The target is a bacterial HPt domain-containing protein.

Target sequence: MFDNIFDWNLAISRAGGNKDLAHELTGLLAETIKELKPKISEAWASGQIDIASQLTHKLHGGVAYTGAQALQAAAKKFEQATKAGSKDASTYEELYNAMLAFETFVKELD

Starting minibinder sequence: SEDRKDYVIIFAAAKYLAFEKDIELAASDIKDVFEEAKEKADSREEKIEKAAELFKEKGLLDVDKEEFKEEAEEALELLDR

This is the structural model for those sequences.
């Protein structure tokens, strides 16, 4: 069910084989999303594309060392599109949905 | 444990700054830097500063202490929520 959203083998590998570290970093990403998701949404809704891109860059850096593959791909696509000046909503919608899917995944871990 | 928390924030700061600088930084190198910093420093703040020094000294990550400390403290704030 969550394999497309999160890959624990990848997360553990990126943490150097340390399962506890991988778990801690996943929790850290969840807290990062709680902070950034509303800020990204607000920036996008108000037409502040550069701010939305900067905030997503921060998110992208945080997600790259976990197993959140769908979120990583969506963040990369949105950042690339907004850096190119695109106002296309499809990459934003993909990012927003990926953030929601990750949040649901984290809630099911507990 | 406080030791694990120190490692998590140093790991996160190192990986984020490597991402910012487009540098590949292996998890094993971060572990080695953390273990040396732990041997040479007593407080969390001292460990963070020592880790930044070691990353730069070893040629693994070109960061200054303030830049690294800012990222580590941001990670700590998020962990404590």
């Amino acid at each position: 069910m969550f394999d497309n959203i999160f890959d624990w083998n990848l997360a553990i590998s990126r943490a150097g084989g340390n399962k506890d570290l991988a778990h801690e970093l996943t929790g850290l990403l969840a807290e990062t999303i709680k902070e950034l998701k509303p800020k990204i949404s607000e920036a996008w809704a108000s037409g502040q594309i550069d701010i939305a891109s900067q905030l997503t860059h921060k998110l992208h850096g945080g997600v790259a060392y976990t197993g959140a593959q769908a979120l990583q791909a969506a963040a990369k696509k949105f950042e690339q599109a907004t850096k190119a000046g695109s106002k296309d909503a499809s990459t934003y919608e993909e990012l927003y949905n990926a953030m929601l899917a990750f949040e649901t995944f984290v809630k099911e871990l507990d | 444990s406080e030791d694990r928390k120190d490692y998590v924030i140093i790991f996160a700061a190192a990986k984020y700054l490597a991402f910012e600088k487009d540098i590949e930084l292996a998890a094993s190198d971060i572990k080695d830097v953390f273990e040396e910093a732990k041997e040479k420093a007593d407080s969390r703040e001292e460990k963070i500063e020592k880790a930044a020094e070691l990353f730069k000294e070893k040629g693994l990550l070109d960061v200054d202490k303030e830049e690294f400390k800012e990222e580590a403290e941001e990670a700590l704030e998020l962990l404590d929520r």

All structures and changes in binding described here are computed, and none has been measured.

## Round 1: A75G

Ala75, in binder helix 4, rests against target Leu28. The binder with A75G should bind about as avidly as the reference, initially the starting design. Glycine only grazes Leu28, while binder Arg4 gains a salt bridge to target Glu24. The alanine methyl appears to contribute little, and the reference stands.

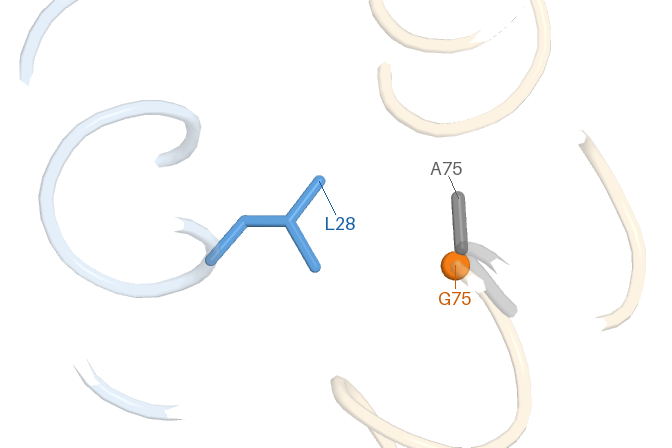
A75G beside target Leu28, with old side chains gray, new ones orange and target residues blue. These views use one predicted model apiece and draw its polar contacts as dashes; the text follows the consensus of the predictions, so the two can differ.

## Round 2: K15N, F19H, L78K

In binder helix 1, Lys15 contacts target Tyr65, and Phe19 lies against target His57, His60 and Gly61; in helix 4, Leu78 meets target Leu28, Glu31 and Thr32. K15N, F19H and L78K together produce looser predicted binding and are dropped. Asn15 and Lys78 preserve the old contacts, and Lys78 pairs with target Glu35 as binder Arg81 lets go of it. His19 loses His57, a possible but unisolated cause.

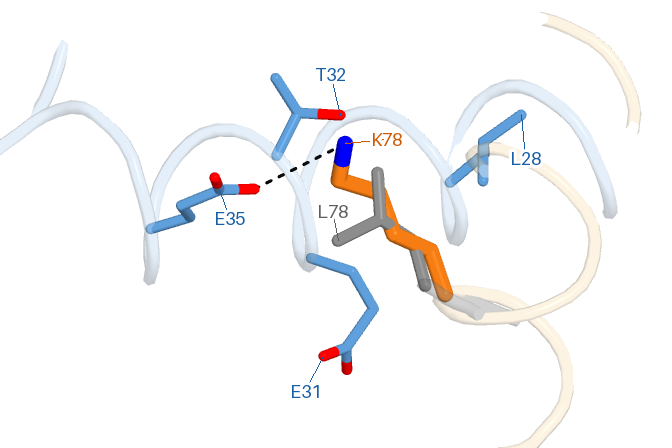
L78K with target Leu28, Glu31, Thr32 and Glu35.

## Round 3: F19T, R81N

Binder Phe19 covers target His57, His60 and Gly61, and the terminal Arg81 forms a salt bridge with target Glu35. Following F19T and R81N, predicted binding is greatly reduced. Thr19 trades the ring's contacts for target Ala64, and the uncharged Asn81 merely brushes target Glu31. Either loss could be responsible, and neither substitution is kept.

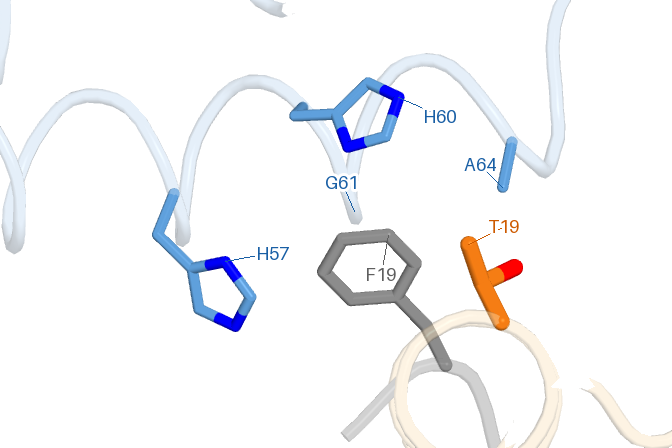
F19T with target His57, His60, Gly61 and Ala64.

## Round 4: E71D, E74L

Glu71 and Glu74 of binder helix 4 both form salt bridges with target Lys58. The binder with E71D and E74L should bind less avidly than the reference, which stays. Neither new residue holds a steady target contact. Aspartate is probably too short and leucine has no polar group, leaving Lys58 without these partners.

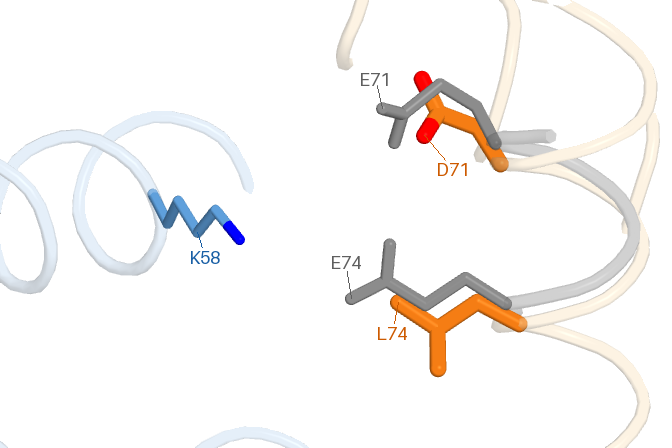
E71D and E74L near target Lys58.

## Round 5: F11I, F19L, E20D

In binder helix 1, Phe11 contacts target Ala15, Leu21 and Leu25, Phe19 covers the target's His57 patch, and Glu20 hydrogen-bonds to His57. F11I, F19L and E20D produce much looser predicted binding and are discarded. Asp20 retains the hydrogen bond, but Ile11 loses Ala15 and Leu19 loses His57. Smaller aliphatic side chains may cover these surfaces less well than rings, although the effects cannot be separated here.

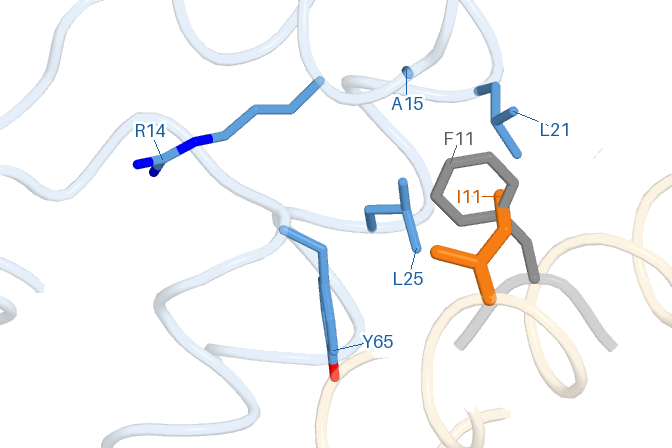
F11I with target Arg14, Ala15, Leu21, Leu25 and Tyr65.

## Round 6: L78Q

Binder Leu78 sits against target Leu28, Glu31 and Thr32. Following L78Q, predicted binding is reduced, so leucine stays. Gln78 hydrogen-bonds to target Glu35 but loses Thr32, and binder Glu74 ends up near the like-charged Glu35. A neutral hydrogen bond apparently does not make up for the poorer nonpolar fit and possible repulsion.

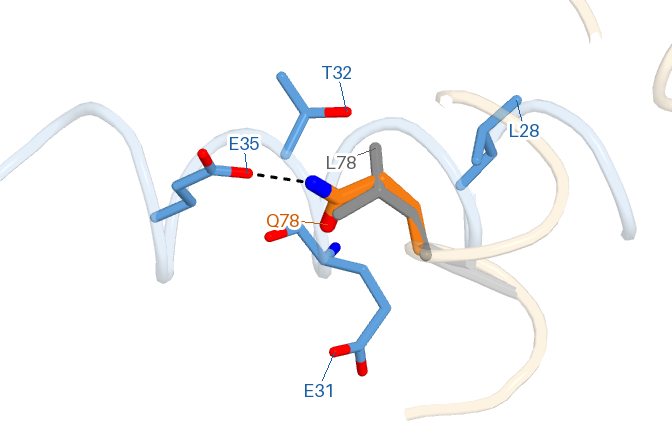
L78Q with target Leu28, Glu31, Thr32 and Glu35.

## Round 7: V8T, A75V

Val8 in binder helix 1 touches target Glu24, and Ala75 touches target Leu28. The binder with V8T and A75V should bind more avidly, and it becomes the reference. Thr8 adds contact with target Leu21, Val75 stays against Leu28, and binder Arg4 pairs with Glu24. Valine plausibly offers Leu28 more hydrophobic surface, but the gain cannot be assigned to either substitution alone.

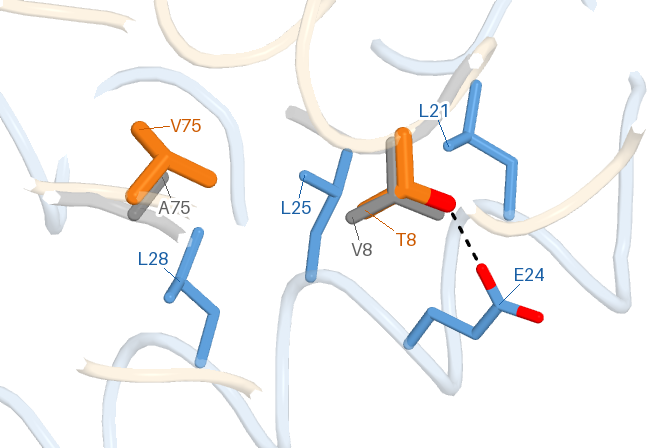
V8T and A75V with target Leu21, Glu24, Leu25 and Leu28.

## Round 8: T8V, E20D, L78K

Binder Thr8 contacts target Leu21 and Glu24, Glu20 hydrogen-bonds to target His57, and Leu78 now meets target Leu28 and Glu31. T8V, E20D and L78K produce tighter predicted binding, and all are carried forward. The restored Val8 touches Glu24, and Asp20 keeps the hydrogen bond. Lys78 lies along target Leu28, Glu31 and Thr32 and forms a salt bridge with Glu35.

Lysine may suit this acidic site by combining a nonpolar stem with a positive tip, though its effect is not isolated. L78K and E20D each appeared earlier in a rejected combination, so a poor joint result need not count against every member.

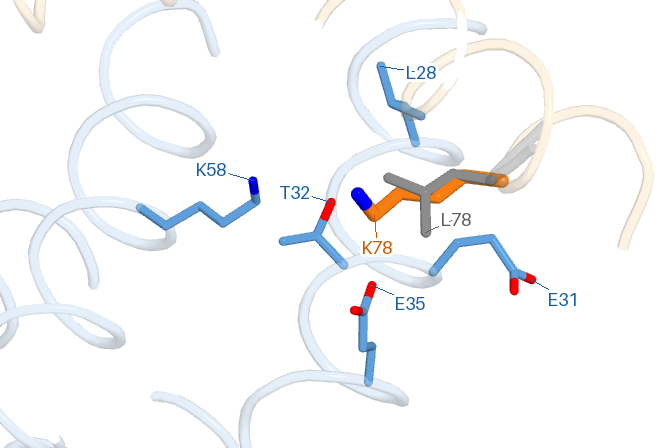
L78K with target Leu28, Glu31, Thr32, Glu35 and Lys58.

## Round 9: R4Q

Arg4, early in binder helix 1, lies against target Asp20 and forms a salt bridge with it. Following R4Q, predicted binding is essentially unaltered, and arginine stays. Gln4 only skims target Asp20, Leu21 and Glu24. The salt bridge seems to add little, perhaps because water competes for both charges.

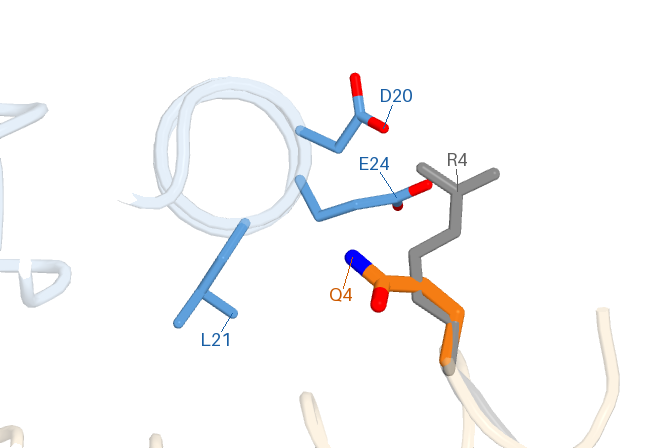
R4Q with target Asp20, Leu21 and Glu24.

## Round 10: D20H

Binder Asp20 hydrogen-bonds to target His57. The binder with D20H should bind less avidly than the reference and is set aside. His20 keeps a hydrogen bond and also leans on His57, while binder Phe19 exchanges His57 for target Ala64. The imidazole may displace Phe19, or an acid may simply be the better partner for His57.

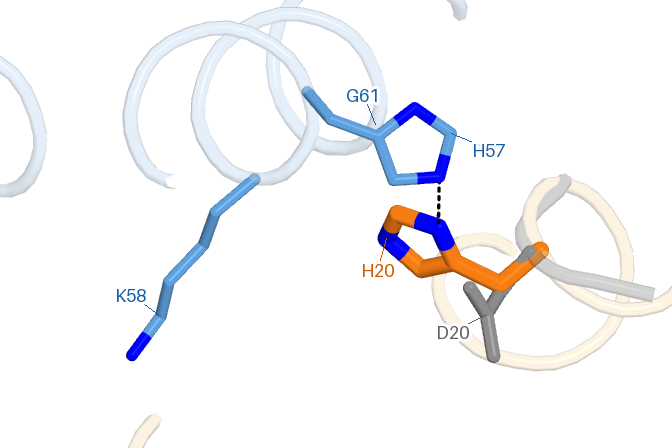
D20H with target His57, Lys58 and Gly61.

## Round 11: V8L

Binder Val8 contacts target Glu24. V8L produces roughly equivalent predicted binding and is not adopted. Leu8 also reaches target Leu21 and Leu25, while binder Lys78 swaps its salt bridge to target Glu35 for a hydrogen bond to Thr32. These shifts may cancel, or the extra contact may be worth little.

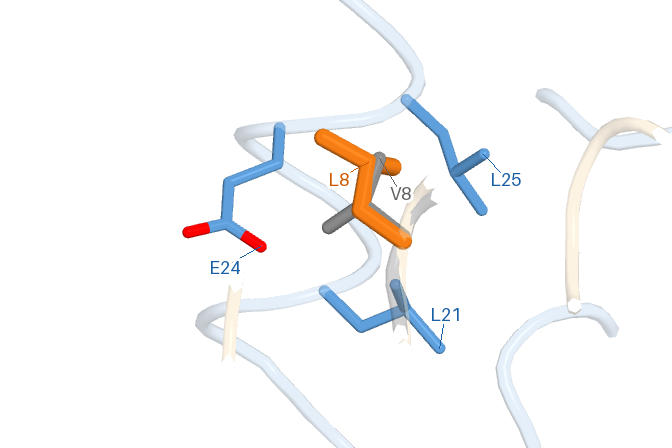
V8L with target Leu21, Glu24 and Leu25.

## Round 12: F11H, K78E, R81Q

Binder Phe11 rests on target Leu21 and Leu25, Lys78 spans target Leu28, Glu31 and Thr32 and pairs with Glu35, and Arg81 only grazes Glu31 and Glu35. Following F11H, K78E and R81Q, predicted binding is greatly reduced, and the reference stands. His11 sets a polar ring against the same leucines, and Gln81 makes little contact. Glu78 hydrogen-bonds to the Thr32 backbone but brings negative charge close to Glu35. Repulsion and lost hydrophobicity are both plausible causes.

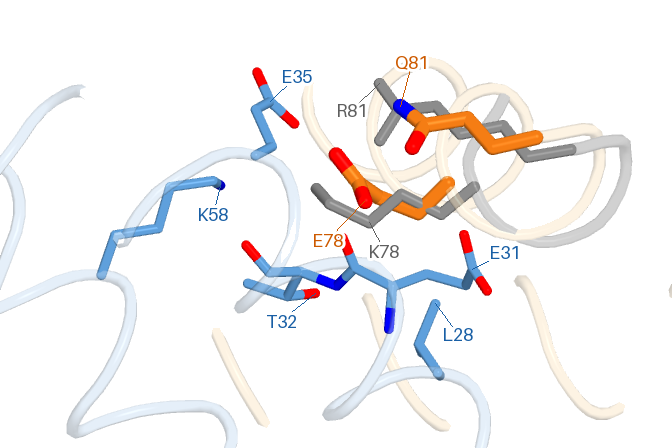
K78E and R81Q with target Leu28, Glu31, Thr32, Glu35 and Lys58.

## Round 13: E74Q

Binder Glu74 forms a salt bridge with target Lys58. The binder with E74Q should bind about as avidly as the reference, which keeps its glutamate. Gln74 hydrogen-bonds to Lys58 instead, suggesting that a polar partner of the right length suffices without a charge.

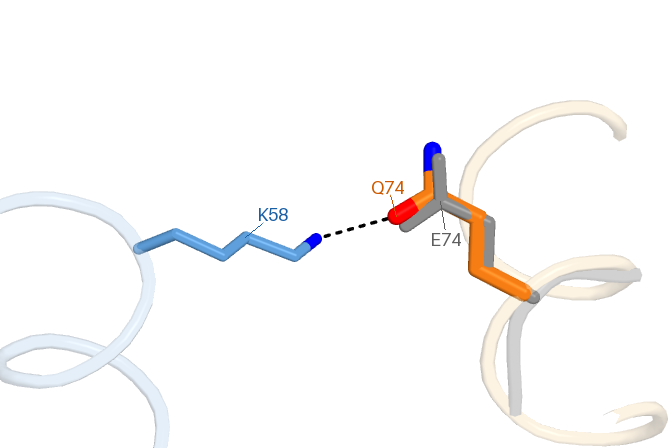
E74Q beside target Lys58.

## Round 14: R4Q, K78R, R81Y

Binder Arg4 pairs with target Asp20, Lys78 pairs with target Glu35 while lying on Leu28, Glu31 and Thr32, and Arg81 is loosely placed near these glutamates. R4Q, K78R and R81Y produce looser predicted binding and are dropped. Gln4 and Tyr81 make only glancing contacts. Arg78 retains the salt bridge but loses Glu31 and approaches the positive target Lys58. Because R4Q alone was neutral, the cost more likely arises at position 78 or 81.

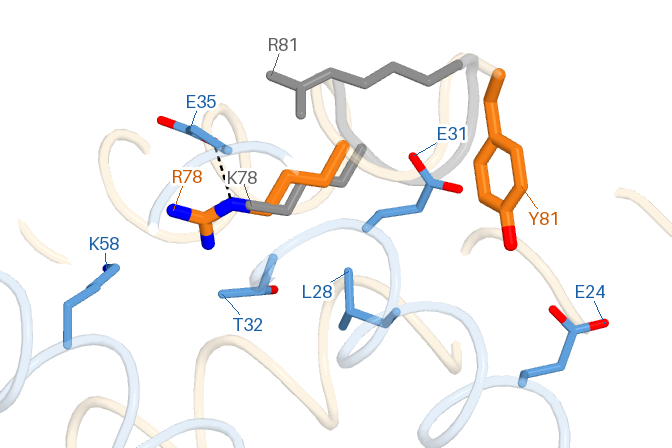
K78R and R81Y with target Glu24, Leu28, Glu31, Thr32, Glu35 and Lys58.

## Round 15: F19Y

Binder Phe19 lies against target His57, His60 and Gly61. Following F19Y, predicted binding is reduced, and phenylalanine stays. Tyr19 preserves those contacts and adds hydrogen bonds to target His57, His60 and Glu79, so the contacts alone do not explain the decline. Stripping water from the hydroxyl and its partners may cost more than the bonds return.

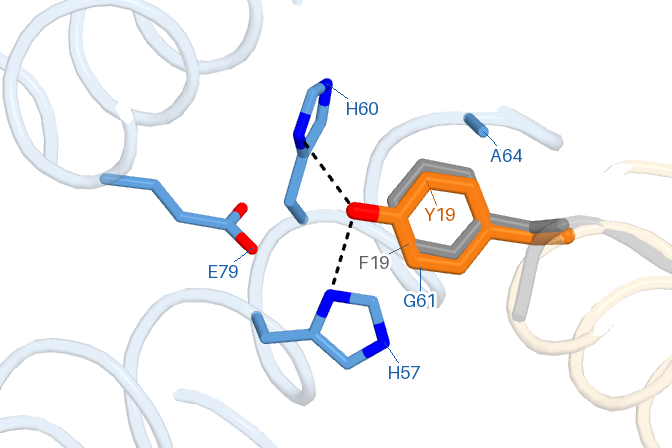
F19Y with target His57, His60, Gly61, Ala64 and Glu79.

## Round 16: A27M, E74M

Ala27 in binder helix 2 lies just at the edge of target Arg14, Ala15 and Gly16, and Glu74 pairs with target Lys58. The binder with A27M and E74M should bind far less avidly and is discarded. Met27 presses against Arg14, Ala15 and Gly16, while Met74 hardly reaches Lys58. Crowding at position 27, loss of the lysine's polar partner, or both could be responsible.

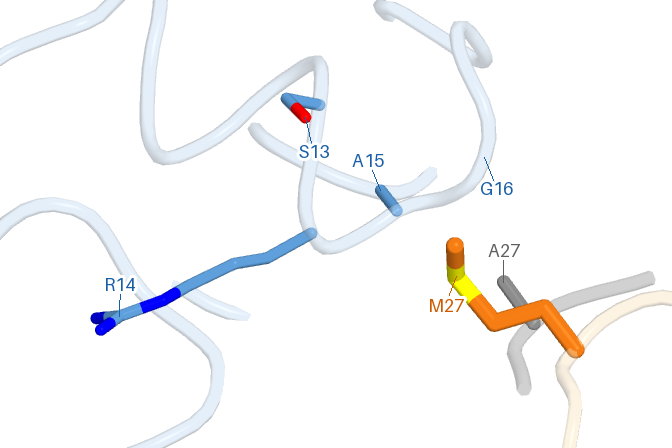
A27M with target Ser13, Arg14, Ala15 and Gly16.

## Round 17: R4L

Binder Arg4 contacts target Asp20 and forms a salt bridge with it. R4L produces tighter predicted binding, and this design becomes the reference. Leu4 lies against target Asp20 and Glu24, and binder Arg81 gains a salt bridge to target Glu31. Since glutamine here was neutral, removing the charge is probably not enough. Leucine may help by covering the nonpolar portions of the acidic side chains.

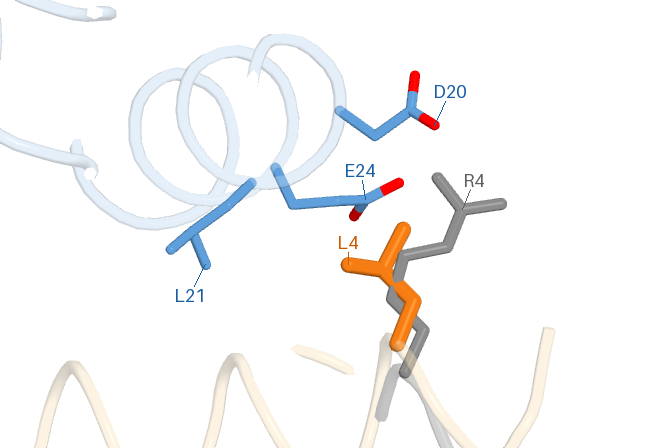
R4L with target Asp20, Leu21 and Glu24.

## Round 18: F19L

Binder Phe19 still covers target His57, His60 and Gly61. Following F19L, predicted binding is greatly reduced, and the reference stands. Leu19 keeps His60 and Gly61 but loses His57, and binder Arg81 loses its salt bridge to target Glu31. Hydrophobicity alone seems insufficient here: the patch appears to need the reach and flat face of a phenyl ring. This substitution could also account for much of the decline in round 5.

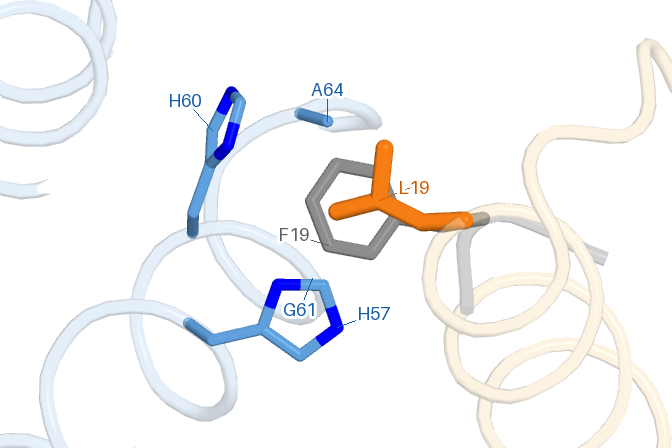
F19L with target His57, His60, Gly61 and Ala64.

## Final design and target preferences

The best design is that of round 17, which differs from the start by R4L, E20D, A75V and L78K. It is predicted to bind far more strongly than the starting design, with a confidently modelled interface.

Final sequence: SEDLKDYVIIFAAAKYLAFDKDIELAASDIKDVFEEAKEKADSREEKIEKAAELFKEKGLLDVDKEEFKEEAEEVLEKLDR

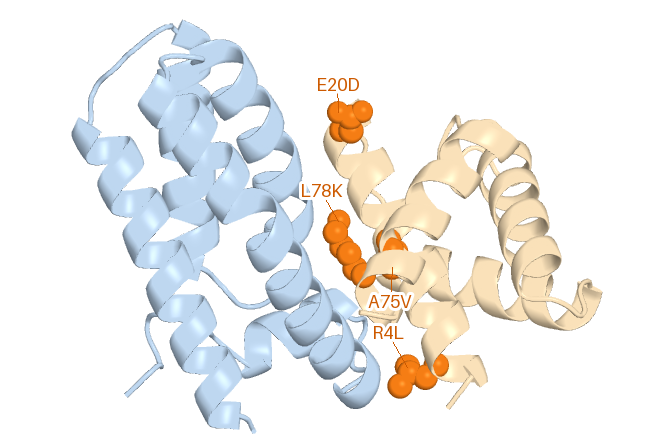
The final complex, with the target pale blue, the binder pale orange and side chains that differ from the start as orange spheres.

The predictions most clearly favor phenylalanine at binder position 19, over target His57, His60 and Gly61; tyrosine is worse and leucine much worse. Beside it, they favor an acid over histidine at position 20, hydrogen-bonded to His57. Further along helix 1 toward its start, Phe11 covers target Ala15, Leu21 and Leu25, though it was only replaced in combinations. Leucine is preferred at position 4, even against acidic target residues, while position 8 accepts valine or leucine. Binder Tyr7, Lys15 and Tyr16 also contact target Leu21, Tyr65 and Lys58 with Gly61, respectively, but their contributions were not tested singly.

On helix 4, the predictions favor glutamate or glutamine at position 74 to meet target Lys58. Combined substitutions support valine at 75 against target Leu28, and lysine at 78 reaching across Leu28 to Glu35, with Arg81 near target Glu31. They argue against glutamine at 78 and, less directly, against an acid there, a nonpolar residue at 74, a bulky one at 27 or the loss of Phe11. Throughout, close nonpolar fit appears a better guide to predicted binding than added hydrogen bonds.